# Minibinder design against a Rhodobacterales DUF6950 protein

The target is a DUF6950 domain-containing protein from Rhodobacterales, and the sequence used may be a single domain of it.

Target sequence: MVSLRAFTARTALEPFAFGRSDCALWCADAVQACVGFDPAADFRGTYSDWQGCRALVMRAGGLLNLIAPRMIDPRLRPLGRDGVAVLRAEARTLCGVILDGDALVKTDTGLRRIEAPQIVAGWSW

The site spans a helix (Arg5 to Arg10), the loop after it (Ala12 to Phe16), and strands bearing Leu99, Leu104, Leu111 and Arg113. It offers nonpolar side chains and accessible backbone, with charged residues nearby.

Starting binder, 93 residues: NNLTPSEKYYAKNQKLQEIVQKALLKLLNLGNIKFLDTKSFKYLQRQMSASSKIHHSKLSEKTRKKLAKKVHKKIKKGSKIVLKEIKEELAKQ

Predicted complex (target, then binder):
């Protein structure tokens, strides 16, 4: 098991790829590395582009409905200062790693930091 | 070792990434998350993404070598700048 900051440093320069390491899958990778289970196990690798990603999210009824039912593990705790979250920013719903209360969101142009994000649902361990 | 020239550039880029990762961890452990917003770090992120795209492309080795050489030069320069900036931030502690 690794710390979330170690995970972040280790992966901050890794490229974005739909279905391999994207907004949601980067956060799932954090949970797998830091806690030991993969909340994306049943959808990782089932899409490879934006259209496939969007179809998956819409089929679930939105990003929150895709992610929250899969965040089930006895090691999870309510979100503190460090964790992962479903958040809203600029009229969008996103997945992010939370460090010191700020969100880091994996985008196709790199990690984007969002200060004081609006948390929809969040988890720590 | 049977790496093609483009694969050798990619391997060098991955080594530089590892060096930056170790230095970055020290900053993150001190609570400096804002470093990820810097222009230098974002530039390096873009070049690392370009390196990966070249490595995984269906282009010929001749073309991959040419592109990988250009991107490697940018990663080498970008890594040096990022490491210098991390060192400067660490020295403020």
């Amino acid at each position: 098991m690794v710390s979330l900051r170690a995970f972040t440093a280790r992966t901050a320069l890794e490229p974005f790829a739909f279905g391999r390491s994207d907004c949601a899958l980067w956060c799932a990778d954090a949970v797998q590395a830091c806690v030991g289970f993969d909340p994306a196990a049943d959808f990782r690798g089932t899409y490879s582009d934006w259209q496939g990603c969007r179809a998956l999210v819409m089929r679930a009824g939105g990003l929150l409905n895709l992610i929250a039912p899969r965040m089930i593990d006895p090691r999870l705790r309510p979100l503190g200062r460090d964790g992962v979250a479903v958040l809203r920013a600029e009229a969008r719903t996103l997945c992010g790693v939370i460090l010191d209360g700020d969100a880091l969101v994996k985008t196709d142009t790199g990690l984007r930091r969002i200060e004081a994000p609006q948390i929809v649902a969040g988890w720590s361990w | 070792n049977n790496l093609t020239p483009s694969e050798k550039y990619y391997a060098k880029n991955q080594k530089l990434q590892e060096i930056v990762q170790k230095a970055l961890l020290k900053l993150l452990n001190l609570g400096n998350i804002k470093f990820l917003d810097t222009k230098s770090f974002k530039y390096l992120q873009r070049q690392m993404s370009a390196s990966s795209k070249i490595h995984h492309s269906k282009l010929s080795e001749k073309t991959r070598k040419k592109l990988a050489k250009k991107v490697h030069k940018k990663i080498k320069k970008g890594s040096k700048i990022v490491l210098k900036e991390i060192k400067e931030e660490l020295a403020k502690q």

Binder helix 1 lay along the target helix and reached target Leu13, helix 2 met the strands, and helix 3 followed the loop. Nothing here was measured: the structures were predicted, and every binding outcome was inferred from them. A script chose the edits, all in the binder, and each variant was made from and compared with the best design so far.

## Around the target helix and Leu13

Q17Y+R46Y was predicted to impair binding. In helix 1, binder Gln17 had rested against target Leu13; tyrosine kept that contact, reached Glu14 and hydrogen-bonded to the backbone of Arg10 and Leu13. In helix 3, binder Arg46 had grazed target Thr109, while Tyr46 found no lasting partner. The added contacts do not explain the setback, and the pair was dropped.

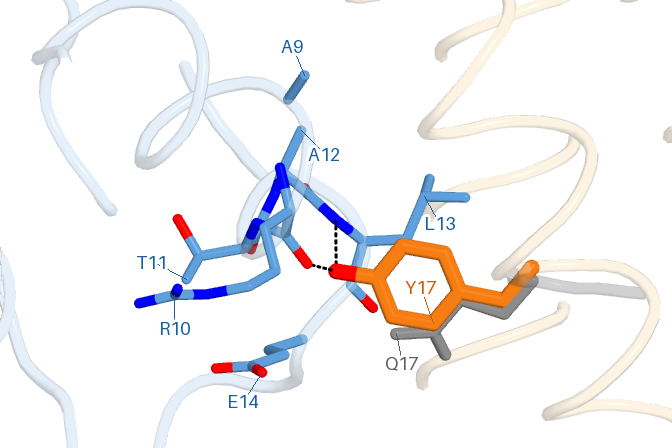
Q17Y near target Arg10, Leu13 and Glu14, with the old side chain gray, the new one orange and target residues blue. Dashes in these pictures mark polar contacts in a single prediction; the discussion ignores those that don't recur across predictions.

Q21M+D37I was predicted to impair binding severely. Binder Met21 still lay against target Ala9 and Arg10, but lacked the amide with which glutamine had hydrogen-bonded to the Arg10 backbone. In helix 2, Ile37 touched target Arg112 and Arg113 but gave up aspartate's salt bridge to Arg113. Either polar loss could have mattered.

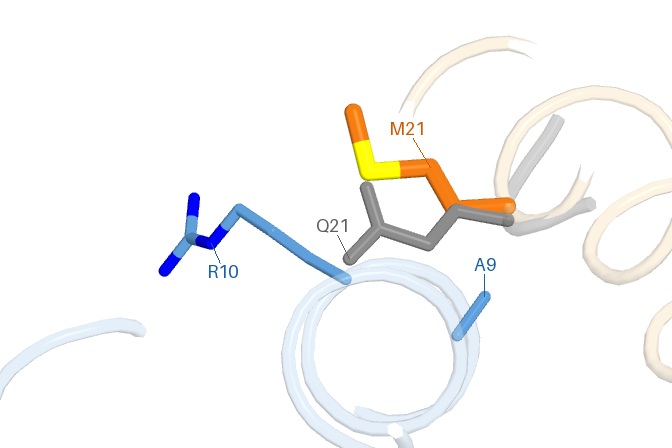
Q21M beside target Ala9 and Arg10.

For F41E+K42R, in helix 3, the prediction was greatly impaired binding. Binder Phe41 had covered target Ala12 and Leu13, whereas glutamate met only Leu13. Position 42 traded a glancing contact with target Leu111 for contact with Thr109, and binder Asp37 lost its salt bridge. A carboxylate against nonpolar surface was a plausible cost, though this pair did not isolate it.

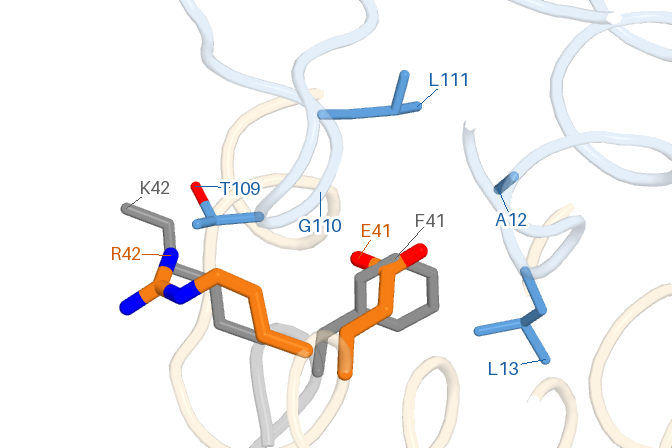
F41E+K42R with target Ala12, Leu13, Thr109 and Leu111.

F41Y alone was also predicted to impair binding sharply. The ring stayed on target Leu13 but left Ala12. Since tyrosine adds only a hydroxyl, the result suggested that this nonpolar spot accommodates that polar group poorly.

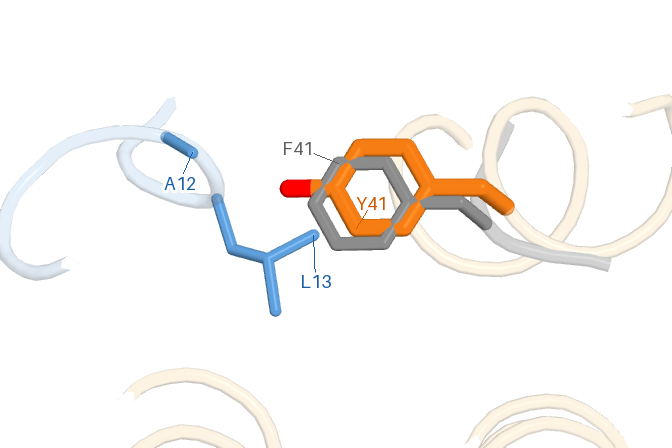
F41Y next to target Ala12 and Leu13.

Q21M+L25F brought a large predicted impairment of binding. Binder Met21 again lacked the hydrogen bond to target Arg10. Further along helix 1, Leu25 had spanned target Arg5, Ala6 and Ala9, and phenylalanine missed Ala9. The recurrence cast suspicion on Q21M, although it was never tested alone.

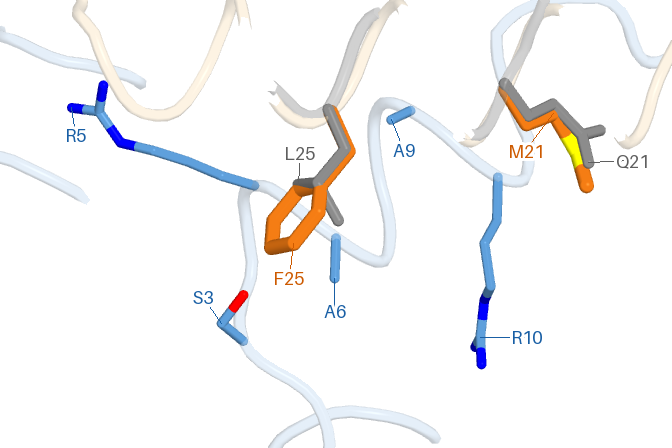
Q21M+L25F along target Arg5, Ala6, Ala9 and Arg10.

## The Pro15 loop, Arg113 and the Ala12 patch

S49Q was predicted to improve binding. In helix 3, binder Ser49 had only brushed target Pro15. Glutamine settled against the proline and hydrogen-bonded to the backbone of target Phe16, probably because its longer side chain could carry a polar group that far. This variant became the best design so far.

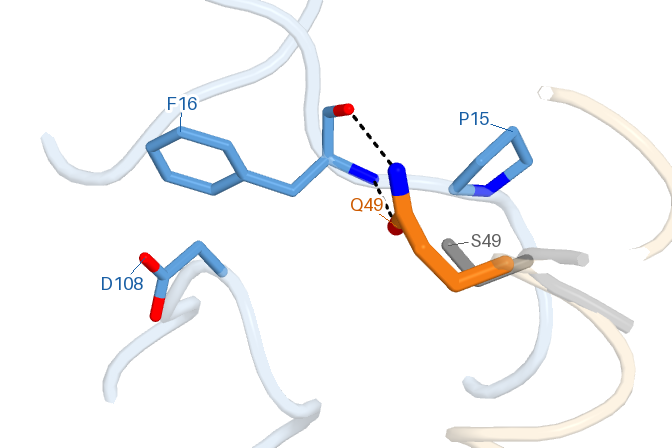
S49Q near target Pro15, Phe16 and Asp108.

K34R left predicted binding essentially unchanged. Like the lysine before it in helix 2, arginine leaned on target Arg113. It gained a salt bridge to target Glu115 but put its positive charge close to that of Arg113, and the effects may have cancelled. Lys34 stayed.

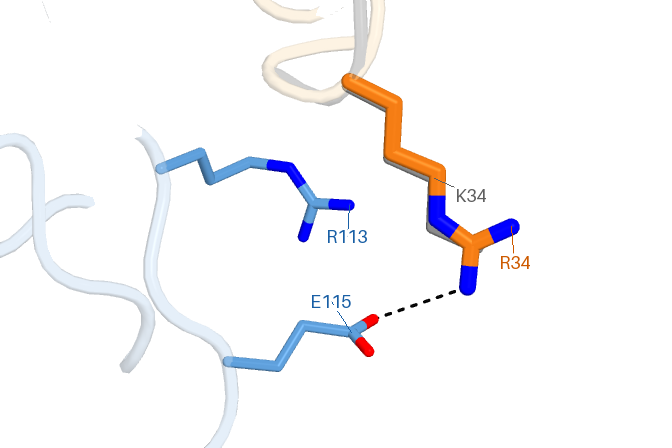
K34R with target Arg113 and Glu115.

F41W made no appreciable difference to predicted binding. Tryptophan covered target Ala12 and Leu13 as phenylalanine had, and binder Gln21 gained contact with Leu13, including a backbone hydrogen bond. A larger, mostly nonpolar ring was apparently tolerated, but it was not adopted.

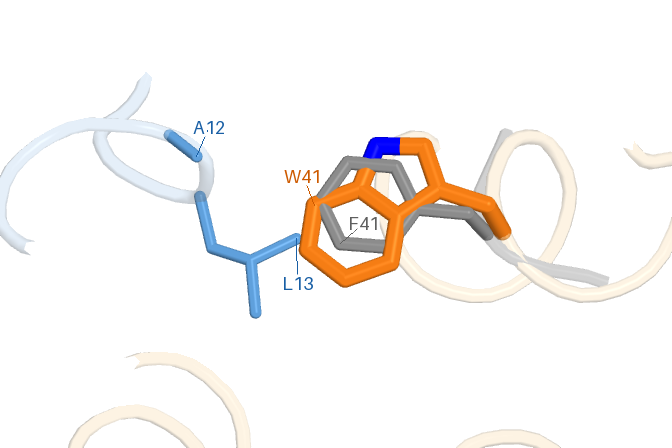
F41W against target Ala12 and Leu13.

## Helices 1 and 3 along the target helix and loop

Q17A+E18K was predicted to improve binding. Binder Ala17 still touched target Leu13, while position 18 had no persistent target contact as either glutamate or lysine. Binder Gln21 gained contact with Leu13, and Gln45 lost it. Alanine favors helices and may have left room for Gln21, but the charge reversal could also have contributed. Both edits were carried forward with S49Q.

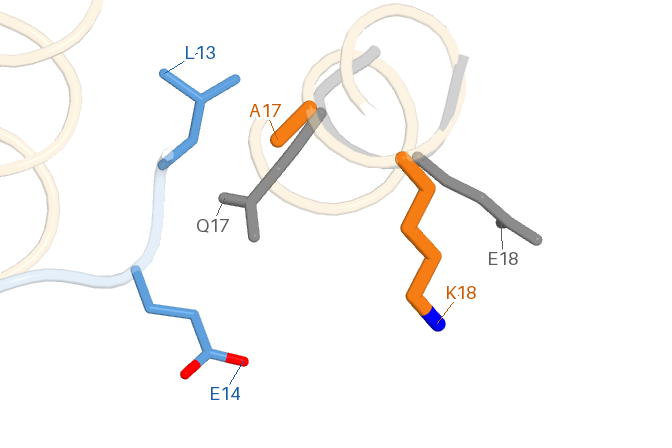
Q17A+E18K near target Leu13 and Glu14.

A17M+F41L was predicted to impair binding. Binder Met17 extended beyond target Leu13 to Glu14, but Leu41 left Ala12 and only skimmed Leu13. Binder Leu24, Ile33 and Met48 lost contact with target Ala9, Leu104 and Leu13, respectively. The nonpolar fit seemed to loosen, though neither edit could be singled out.

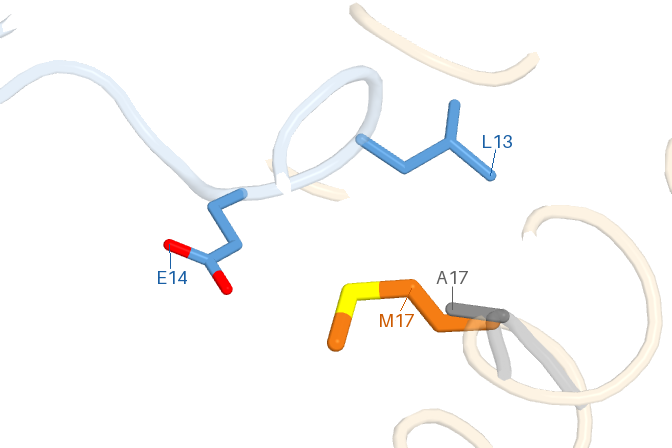
A17M beside target Leu13 and Glu14.

With M48A+S52F, both in helix 3, predicted binding held steady. Alanine gave up most of binder Met48's contact with target Leu13, while Phe52 broadened serine's contact with target Pro15 to include Ala17 and Arg20. Surface gained in one place may have offset surface lost in the other. The pair was not kept.

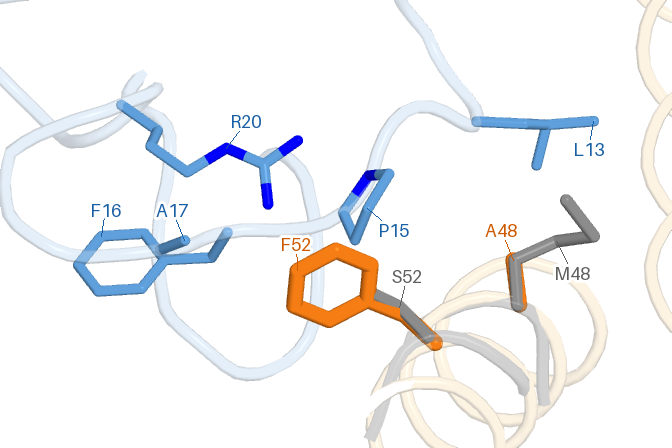
M48A+S52F with target Leu13, Pro15, Ala17 and Arg20.

L28M+L44K was predicted to impair binding. At the end of helix 1, Met28 preserved leucine's contacts with target Thr8 and Ala9 and its backbone hydrogen bond to Arg5. In helix 3, Lys44 still met target Leu13, but binder Ala17, Val20 and Gln21 all lost touch with that residue. The new charge may have disturbed the nonpolar cluster, although it was not tested separately.

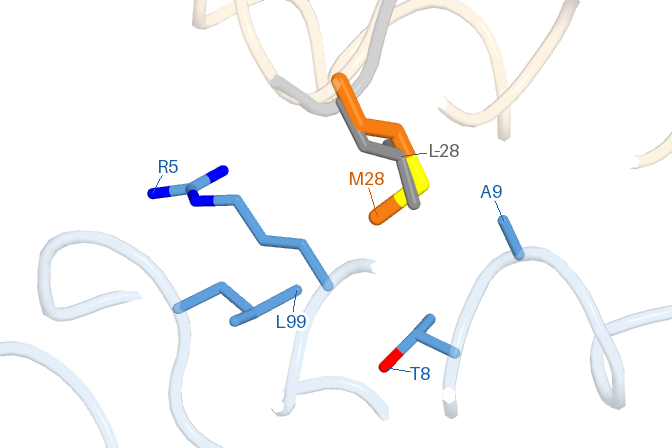
L28M near target Arg5, Thr8, Ala9 and Leu99.

## The strands and neighboring loops

K34W+Q49L impaired binding in the prediction. Binder Trp34 retained only slight contact with target Arg113. Leu49 merely grazed target Pro15, Phe16 and Asp108, and could not make glutamine's hydrogen bond to Phe16. Binder Gln45 also lost a hydrogen bond it had acquired to the target Leu111 backbone. The result fitted a role for the Gln49 amide, though Trp34 may have shared the cost.

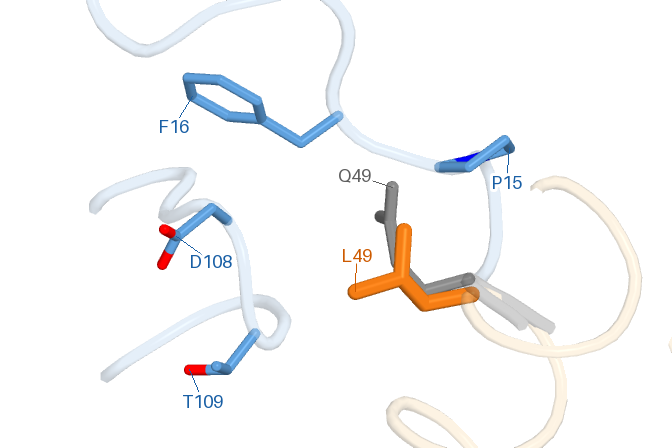
Q49L near target Pro15, Phe16 and Asp108.

K34Q had little effect on predicted binding. Glutamine lay against target Arg113 as lysine had, suggesting that binder position 34 did not need a positive charge. Lysine was retained.

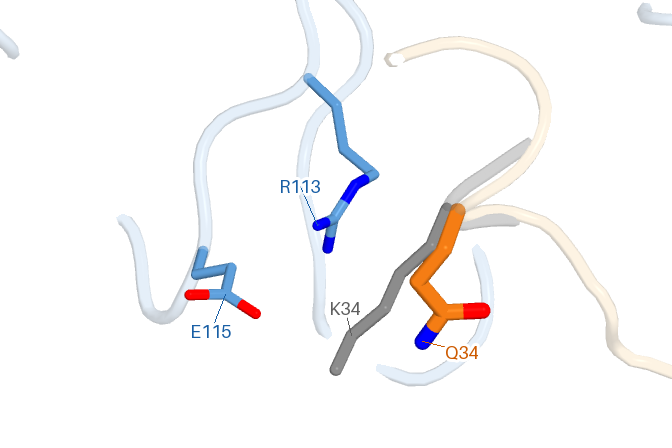
K34Q with target Arg113 and Glu115.

Predicted binding was about the same with L25S+D37W. Binder Ser25 kept only faint contact with target Ala6 and Ala9, and Leu28 lost its hydrogen bond to target Arg5. Trp37 gave up the salt bridge but spread across target Leu104, Leu111, Arg112 and Arg113, while binder Ile33 lost Leu104 and Arg113. The broad ring may have compensated for these losses, so the salt bridge appeared replaceable. Neither edit was kept.

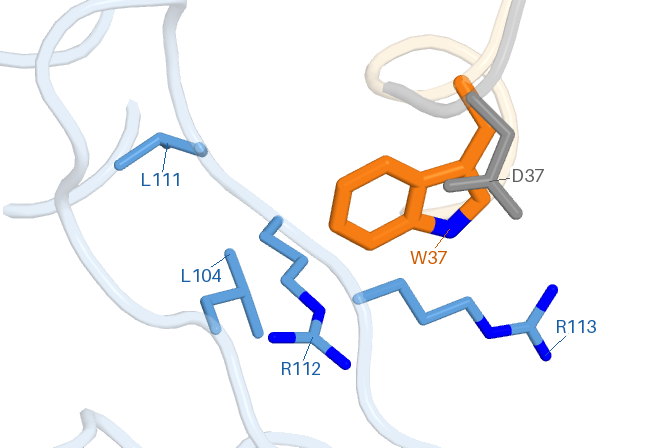
D37W over target Leu104, Leu111, Arg112 and Arg113.

## Target Ala9, Ala12 and the adjoining loop

L24K was predicted to impair binding greatly. In helix 1, binder Leu24 had sat against target Ala9; lysine met Ala12 instead. Binder Leu25 lost target Arg5, and Gln45 lost its hydrogen bond to target Leu111. The small nonpolar alanines offer no partner for a charge, which probably made lysine costly here.

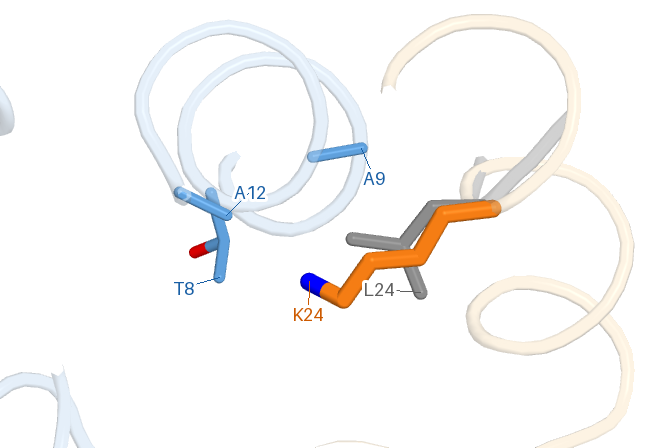
L24K beside target Thr8, Ala9 and Ala12.

F41L+Q45M produced no clear shift in predicted binding. Binder Leu41 again only skimmed target Leu13. Met45 gave up glutamine's hydrogen bonds to the backbone of target Ala12 and Leu111, but kept contact with Gly110 and Leu111 and added Leu13. Methionine may have supplied nonpolar surface that the smaller Leu41 lacked. The pair was not carried forward.

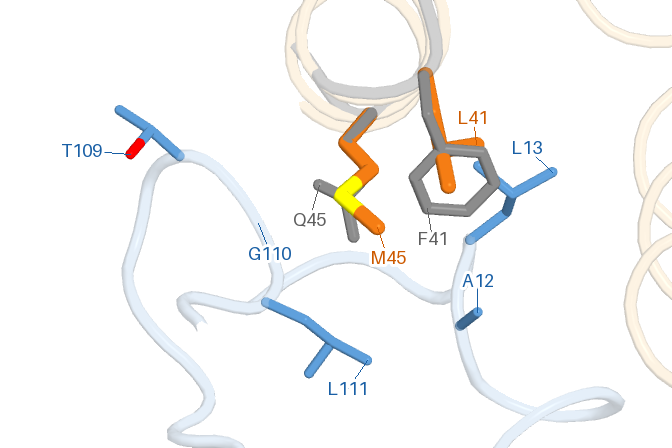
F41L+Q45M with target Ala12, Leu13, Gly110 and Leu111.

L24K+Q49R was predicted to impair binding heavily. The edits replaced the binder residues facing target Ala9 and the Pro15 and Phe16 loop, but the binder could not be placed reliably, so new contacts could not be read. L24K had been damaging on its own, leaving the effect of Q49R unknown.

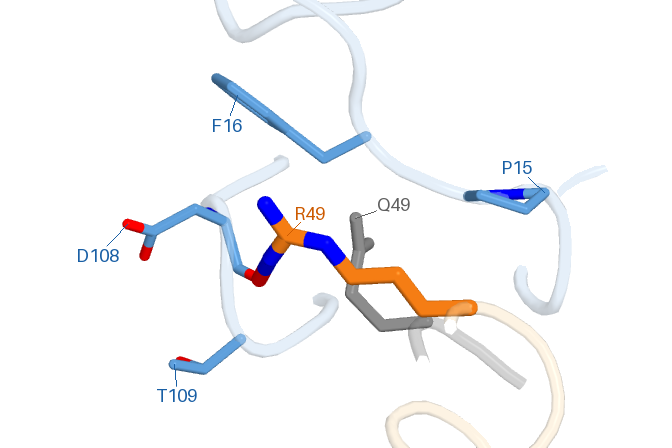
Q49R near target Pro15, Phe16, Asp108 and Thr109.

## The final complex

The best design overall carried Q17A+E18K+S49Q. It was predicted to bind far better than the start, and its interface was modelled with confidence.

Final binder: NNLTPSEKYYAKNQKLAKIVQKALLKLLNLGNIKFLDTKSFKYLQRQMQASSKIHHSKLSEKTRKKLAKKVHKKIKKGSKIVLKEIKEELAKQ

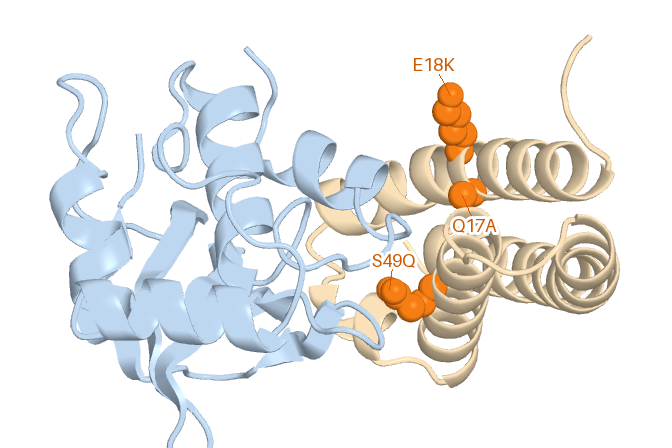
The whole final complex, with the target pale blue, the binder pale orange and the side chains that differ from the start as orange spheres.

## What this target wants from a binder

The predictions favor nonpolar cover over target Ala9, Ala12 and Leu13, supplied by binder Val20, Leu24, Leu25, Leu28, Phe41, Leu44 and Met48. Position 41 suited phenylalanine or tryptophan, while leucine broke even only alongside Met45. Alanine at 17 was favored together with Lys18. Binder Ile33 and Leu36 covered the target strands but were never varied.

The predictions also favor glutamines that reach the target backbone: binder Gln49 to Phe16, supported by a single edit, and Gln21 to Arg10, supported only by paired edits. Position 34 accepted lysine, arginine or glutamine, and positions 25, 37, 45, 48 and 52 tolerated certain paired changes without gain.

The clearest things to avoid, by these predictions, are lysine at 24 and tyrosine at 41. Paired edits also argue against charge at 41 or 44, large side chains at 17, and nonpolar replacements for Gln21 or Gln49.